The target here is the Tsi6 domain-containing protein from Pseudomonas, a family known for immunity proteins that protect the bacterium from its own toxin. The binder is a nanobody, and its residues are numbered straight along the chain shown, not by an antibody scheme.

Target sequence: MKPTTPLGYVQKAIDITAQRNKACPAYPIYGMLLNQLDYVKAVFEGREQDKSKLHQLSIGAIASKDFEENDPELARALKDAYYVAIQSARGLKVQLPD

Starting nanobody: QVQLQESGGGLVQPGGSLRLSCAASGSISSLLAMGWYRQDPGKGRELVALISRSDDIFYAGSVKGRFTISRDNAKNTVYLEMSSLKPEDTAVYYCNALKAISEFGYDKFWGQGTQVTVSS

Computed backbone of the complex, before any changes:
Amino acid sequence: MKPTTPLGYVQKAIDITAQRNKACPAYPIYGMLLNQLDYVKAVFEGREQDKSKLHQLSIGAIASKDFEENDPELARALKDAYYVAIQSARGLKVQLPD
Amino acid sequence: QVQLQESGGGLVQPGGSLRLSCAASGSISSLLAMGWYRQDPGKGRELVALISRSDDIFYAGSVKGRFTISRDNAKNTVYLEMSSLKPEDTAVYYCNALKAISEFGYDKFWGQGTQVTVSS
């Protein structure tokens, strides 16, 4: 199901990453992704006022470097979440992926 | 900055055993996990086994039941005990460490690689 809001894309990435983390807790990259995605979620929900860390997100780079070939579903979800997050960081009107 | 020194590779007959070692040194206090990858010529590196700081362990399906990863915290060394070796286990095996650099940052570190050859 394709999300219809920026927060929906962030939540989708959270859900897929959490599924992967549950299946392989030994791989610490999943927890690192969840920490970043939880921060983005908090910003979009208004619970986190400090938006400056949005410029430090690595979820898009991790998607391309670590997951593009071996987990394309996760890679796409992370790139979409990054896309909405970085537009918000830049003060833009957020466009949805595709 | 992390240095990884691998040892223990070699040539072995099918059904044989090897023990790989990887000693970590340098700025190792923030390591999150260490493990082993392997690589065939012309292909990417495949995760074989991983042990996290909290002792969670992963094995690739192709090696589960035959390989055992362990860690000696006093020596900052990770071992891979490989048994029931098959020709398809032939690869260069790389030690890997994942280190937290910042709240959102990490680095990966790699050893030089050690050749494992399983041939009749």

Every structure and every outcome below was computed, not measured: binding was judged from modelled complexes and the scores of their interfaces. Whether any of these designs really binds is unknown.

In the starting model, the nanobody sat on a mostly helical face of the target. Its CDR1 residues Leu32 and Ala33 rested on target Pro28. In CDR2, Leu50, Ser52, Asp56 and Phe58 covered the loop from Cys24 to Tyr27. CDR3 did the rest: Leu98 lay on Pro28 and Ile29, Glu103 formed a salt bridge with Lys53, Phe104 filled a pocket lined by Gln36, Tyr39, Lys53, Gln56 and Leu57, Tyr106 covered Ile29, Met32 and Ile62 while hydrogen-bonding to Asp66, and Lys108 paired with Asp66 as well. Each trial changed the reference, meaning the best design so far, and a change was carried forward only if it beat that reference.

Trial 1 was the single swap E103Y, in CDR3. It is predicted to weaken binding. Glu103 had touched target Lys53 and formed a salt bridge with it; Tyr103 kept only a marginal contact. The likely reason is charge, since tyrosine has no negative charge to offer the lysine. The reference stayed as it was.

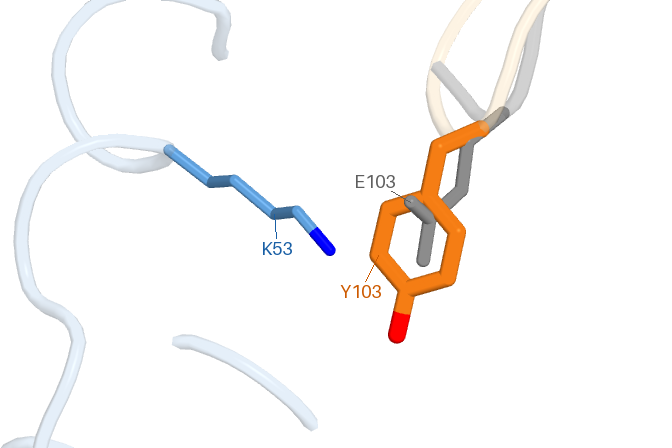
Close-up of E103Y, with the old side chain in gray, the new one in orange and target residue Lys53 in blue. Here and below, any dashes link polar atoms that lie close in one sampled model; only those that persist from model to model count as bonds in the text.

Trial 2 combined S52L/F58L in CDR2 with G105A/Y106L in CDR3. The modelled interface deteriorated badly, and the prediction no longer settled on a reliable placement, so there are no new contacts to read. In the reference, Ser52 touched Ala26, Phe58 touched Cys24, Gly105 grazed Met32, and Tyr106 covered Ile29, Met32 and Ile62 with a hydrogen bond to Asp66. Y106L removed both an aromatic ring and a polar group, which may have hurt, but the four swaps can't be separated. None was kept.

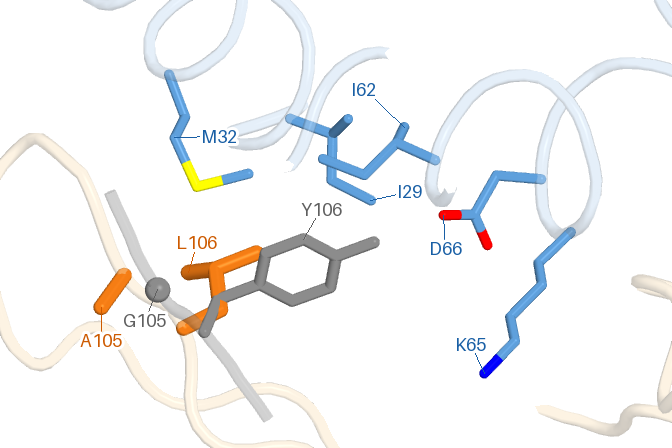
Close-up of Y106L and G105A, with target residues Ile29, Met32, Ile62, Lys65 and Asp66.

Trial 3 spread its swaps over all three loops: L32S, L50F, I57V and L98F. This was a far poorer predicted binder, again without a dependable pose. Leu32 had rested on Pro28, Leu50 on Ala26 and Tyr27, and Leu98 on Pro28 and Ile29, while Ile57 only brushed Ala26. Three greasy contacts were altered at once, so a poorer fit in that patch is a plausible cause, but no single swap can be blamed. The reference was unchanged.

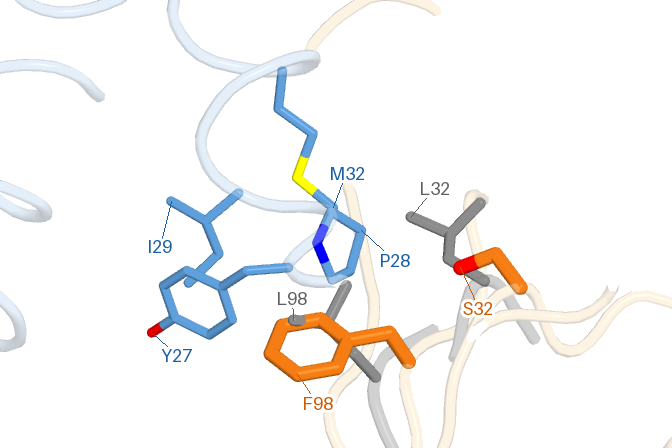
Close-up of L98F and L32S, with target residues Tyr27, Pro28, Ile29 and Met32.

Trial 4 was S52F alone, in CDR2. It is predicted to be severely damaging. Ser52 had made a small contact with Ala26; Phe52 instead reached Tyr27, Ile29 and Met32, and the nanobody took up a different pose. Size is the probable culprit: a large ring seems not to fit where serine sat without moving the binder. The swap was dropped.

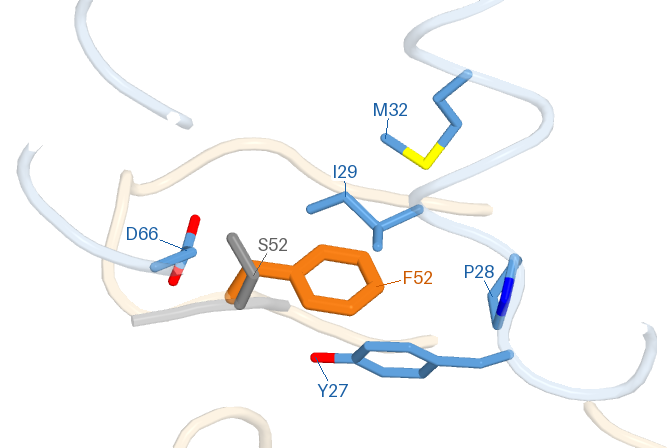
Close-up of S52F, the old binder laid onto the new pose, with target residues Tyr27, Pro28, Ile29, Met32 and Asp66.

Trial 5 was F104W, in CDR3. It is predicted to strengthen binding, and it became the new reference. Trp104 touched the same five residues as Phe104 (Gln36, Tyr39, Lys53, Gln56 and Leu57) and kept its backbone hydrogen bond to Ser58, though the one to Gln36 was gone. Glu103 also lost some contact with Lys53 but held its salt bridge. Tryptophan's larger aromatic surface probably filled this pocket more fully, outweighing those losses.

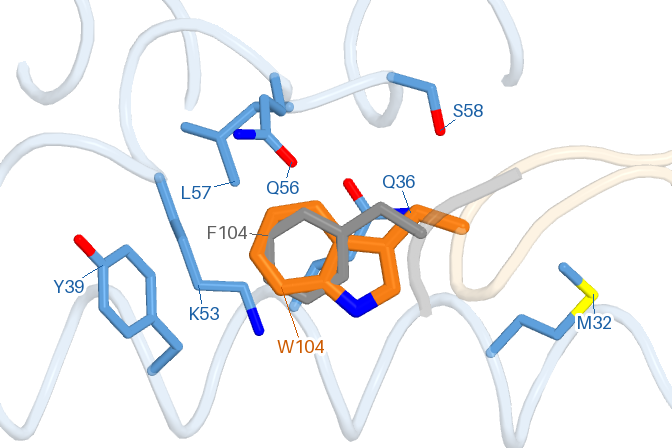
Close-up of F104W, with target residues Met32, Gln36, Tyr39, Lys53, Gln56, Leu57 and Ser58.

Trial 6 was S52R. It is predicted to impair binding. On paper Arg52 gained contacts: its side chain hydrogen-bonded to the backbone of Pro25 and touched Ala26 and Pro28, and Lys108 picked up a hydrogen bond to Tyr27. But the neighbouring Asp56 lost its contacts with Pro25 and Ala26, perhaps because the long arginine took up that space. The reference kept Ser52.

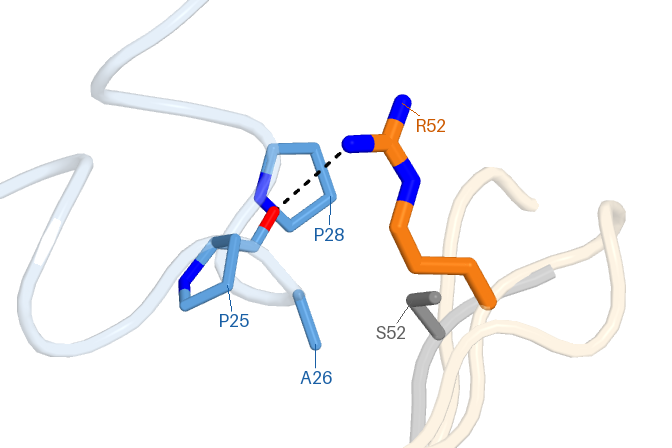
Close-up of S52R, with target residues Pro25, Ala26 and Pro28.

Trial 7 was F58S, at the edge of CDR2. The modelled interface improved, and the swap was carried forward. Phe58 had only rested on Cys24. Ser58 still touched Cys24, and its side chain added a hydrogen bond to the backbone of Ala26. A small polar group appears to suit this exposed stretch of loop better than a big ring with little to cover.

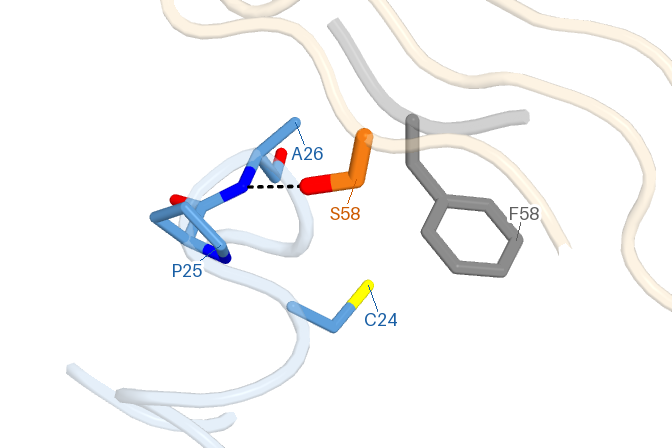
Close-up of F58S, with target residues Cys24, Pro25 and Ala26.

Trial 8 was S52N. It is predicted to be tolerated, with binding about level with the reference, so it was not adopted. Asn52 kept the contact with Ala26 and added a side-chain hydrogen bond to the backbone of Pro25. Asparagine is polar and still fairly small, which may be why it fitted; the contacts don't explain why the extra bond brought no gain.

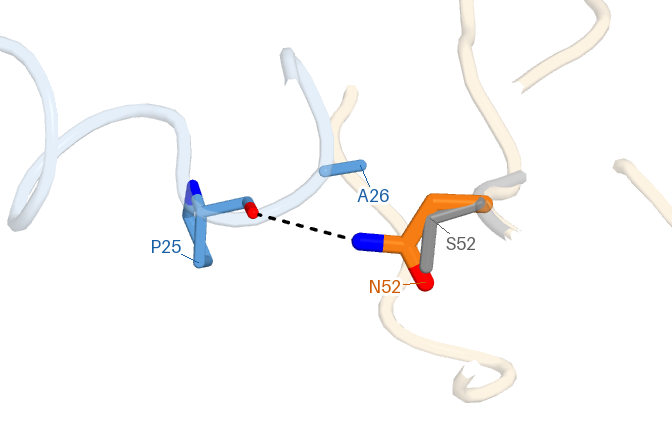
Close-up of S52N, with target residues Pro25 and Ala26.

Trial 9 joined I57V in CDR2 to L98P/W104E/G105M in CDR3. This is predicted to be highly damaging, and the pose shifted. Trp104 had filled its pocket; Glu104 held no lasting contact with the target. Pro98 kept only a faint touch on Tyr27 where Leu98 had covered Tyr27, Pro28 and Ile29. Val57 and Met105 contributed little or nothing. Trading a large aromatic for a charged side chain probably cost a good deal, though the swaps were not tested apart. All four were discarded.

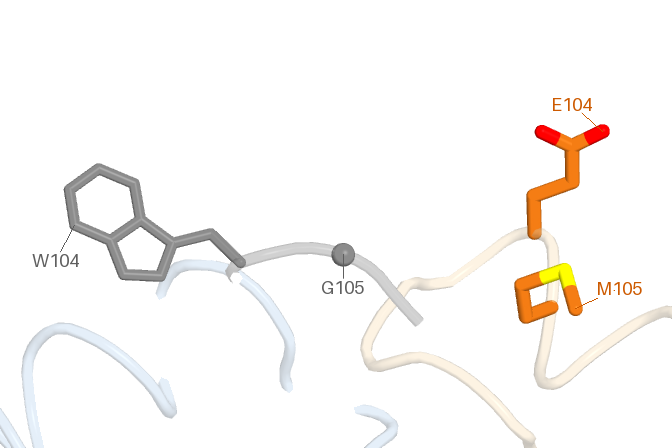
Close-up of W104E and G105M, the old binder laid onto the new pose, with no target residue close enough to be drawn.

Trial 10 was K108R, late in CDR3. Predicted binding barely moved, and the reference kept lysine. Arg108 preserved the salt bridge with Asp66 and added contact and a hydrogen bond with Tyr27. Both side chains carry a positive charge, which is probably what matters most here.

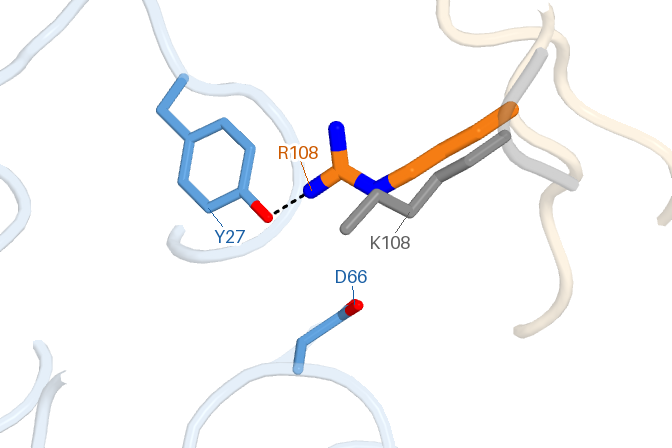
Close-up of K108R, with target residues Tyr27 and Asp66.

Trial 11 was Y106F. It, too, came out about even with the reference and was not carried forward. Phe106 still covered Ile29, Met32 and Ile62, but lost the hydrogen bond to Asp66 and the contacts with Lys65 and Asp66. The ring therefore seems to matter more than the hydroxyl at this position.

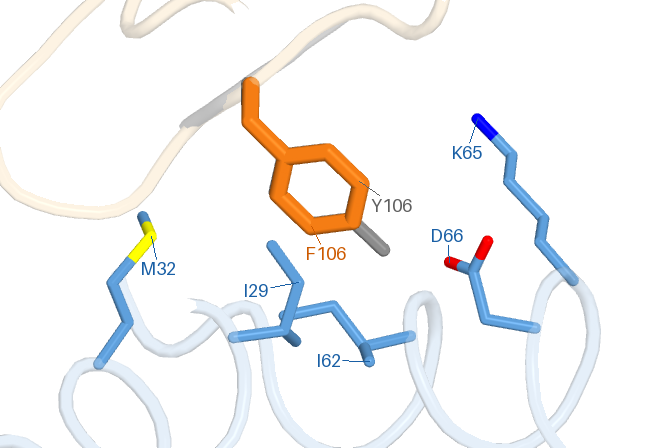
Close-up of Y106F, with target residues Ile29, Met32, Ile62, Lys65 and Asp66.

Trial 12 was I51L, in CDR2. It is predicted to be neutral, and the reference stood. Ile51 had only grazed Ala26, and Leu51 made no steady contact at all. With so little touching the target, one greasy side chain could probably replace another at no cost.

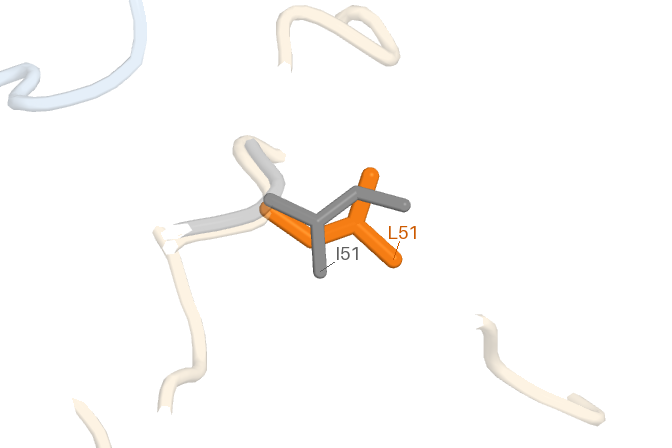
Close-up of I51L, with no target residue close enough to be drawn.

Trial 13 made three swaps in CDR2, S52N/S54K/D56V, and one in CDR3, L98I. Together they gave a better predicted binder, and all four entered the reference. Asn52 and Val56 held the contacts of the residues they replaced, Asn52 on Ala26 and Val56 on Pro25 and Ala26. Lys54, like Ser54, touched nothing steadily. Ile98 kept Tyr27 and Pro28 but let go of Ile29, while the unchanged Lys108 gained contact and a hydrogen bond with Tyr27. S52N had been neutral alone; the other three were never isolated. One possible factor is that uncharged Val56 suits Pro25 and Ala26 better than aspartate did.

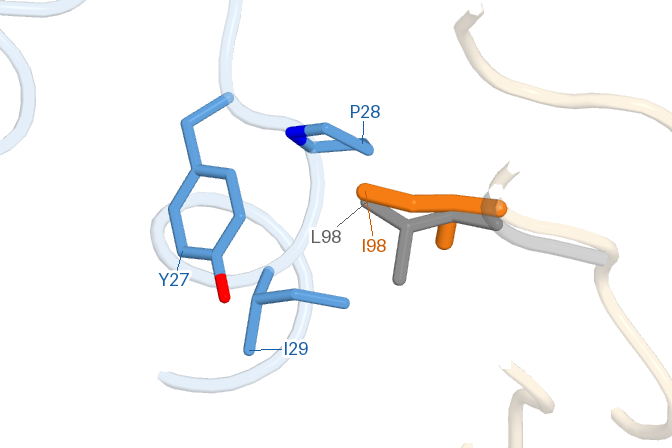
Close-up of L98I, with target residues Tyr27, Pro28 and Ile29.

Trial 14 combined V56I with I98V/E103L/Y106D. The modelled interface deteriorated sharply. Ile56 held its place on Pro25 and Ala26, and Val98 rested on Pro28 and Ile29. Leu103, however, lost the salt bridge with Lys53, Asp106 lost every contact Tyr106 had made, and Trp104 came away from Gln36, Tyr39 and Lys53. The swaps also left the binder's Asp107 near the target's Asp66, two like charges. Losing the ring at 106 and the charge at 103 probably both hurt, but their shares are unknown. The reference was retained.

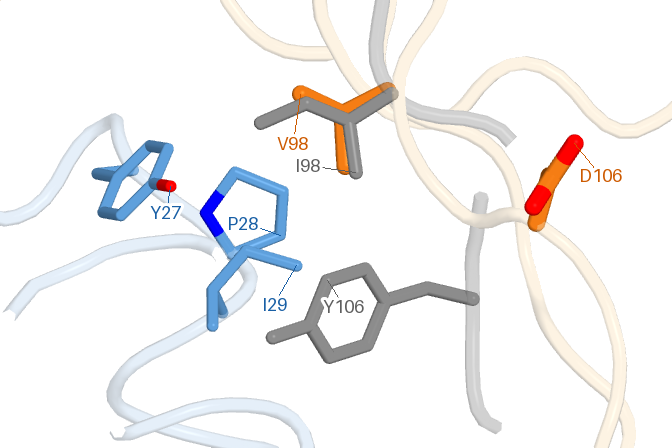
Close-up of Y106D and I98V, the old binder laid onto the new pose, with target residues Tyr27, Pro28 and Ile29.

Trial 15 tested L50D/V56I/S58G in CDR2 with S102E in CDR3. The combination is predicted to weaken binding. Asp50 kept Ala26 but lost Tyr27, and Gly58, having no side chain, gave up the hydrogen bond to Ala26 and the contact with Cys24. Ile56 matched Val56, Glu102 touched nothing steadily, and Lys108 lost its packing against Tyr27. A charge at 50, in a greasy spot, may have contributed, as may the missing serine. Nothing was kept.

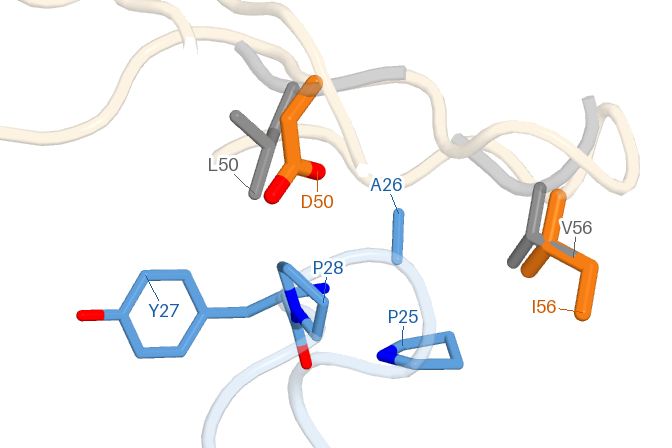
Close-up of L50D and V56I, with target residues Pro25, Ala26, Tyr27 and Pro28.

Trial 16 was S102T, in CDR3. It is predicted to make no real difference, so serine stayed. Ser102 had only skimmed Met32, and Thr102 made no lasting contact, which fits a position that adds little to the interface.

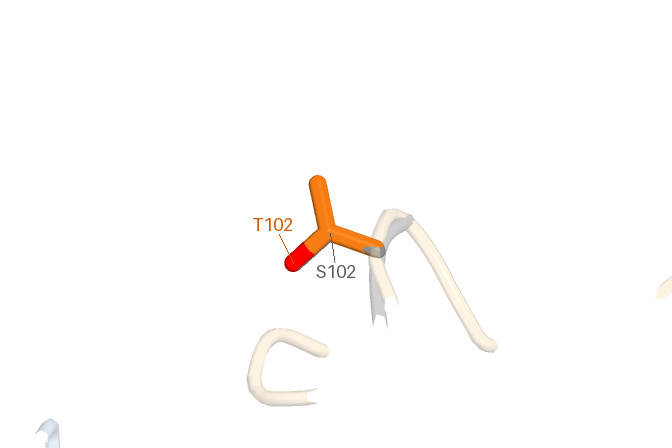
Close-up of S102T, with no target residue close enough to be drawn.

Trial 17 combined N52S/S58F in CDR2 with E103D/W104F in CDR3. It is a poorer predicted binder than the reference. Phe58 lost the hydrogen bond to Ala26, the shorter Asp103 lost the salt bridge with Lys53, and Phe104 no longer touched Tyr39 or Leu57. Ser52 still met Ala26, and Ile98 gained Ile29. The result agrees with the earlier single trials at 58 and 104, though E103D was not tested alone.

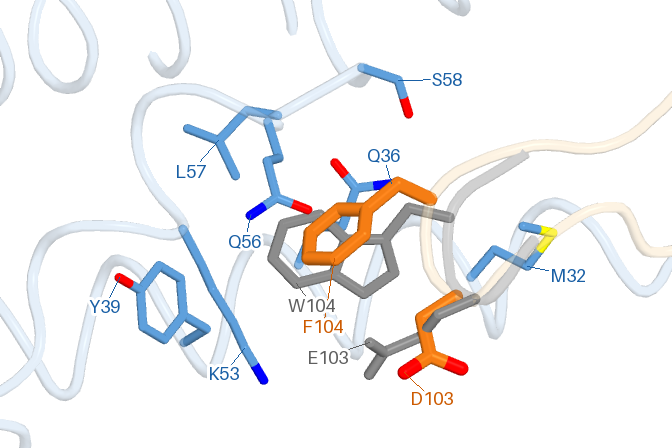
Close-up of W104F and E103D, with target residues Met32, Gln36, Tyr39, Lys53, Gln56, Leu57 and Ser58.

The best design overall was therefore the reference set in trial 13, carrying S52N, S54K, D56V, F58S, L98I and F104W. It is predicted to bind far more strongly than the starting nanobody.

Final nanobody: QVQLQESGGGLVQPGGSLRLSCAASGSISSLLAMGWYRQDPGKGRELVALINRKDVISYAGSVKGRFTISRDNAKNTVYLEMSSLKPEDTAVYYCNAIKAISEWGYDKFWGQGTQVTVSS

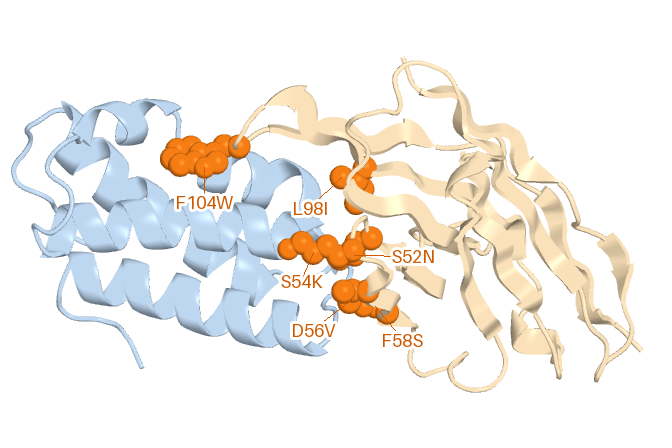
The whole final complex, with the target in pale blue, the binder in pale orange and the side chains that differ from the start as orange spheres.

What the predictions favor against this target is a large aromatic at binder position 104, for the pocket around Gln36, Tyr39, Lys53, Gln56 and Leu57. Tryptophan beat phenylalanine there, and a charged residue appeared only in a failed combination. Position 106 also favors an aromatic ring over Ile29, Met32 and Ile62; tyrosine and phenylalanine came out level, while leucine and aspartate featured only in combinations that did much worse. Position 103 favors glutamate, facing Lys53: tyrosine was worse alone, and leucine and aspartate were in losing groups. Position 108 favors a positive charge near Asp66, from lysine or arginine alike.

Around target residues Cys24 to Pro28, the predictions favor modest side chains. Position 52 accepted serine or asparagine but not arginine or phenylalanine, and position 58 favored serine over phenylalanine. Valine at 56 and isoleucine at 98 arrived in a winning group, so their own worth is unproven. Leucine at 50 is best left alone, though its replacements were tried only in company. Positions 51 and 102 hardly touch the target and tolerated the similar residues tried singly. The main things to avoid are bulk at 52, loss of the ring at 104 or 106, and loss of the negative charge at 103.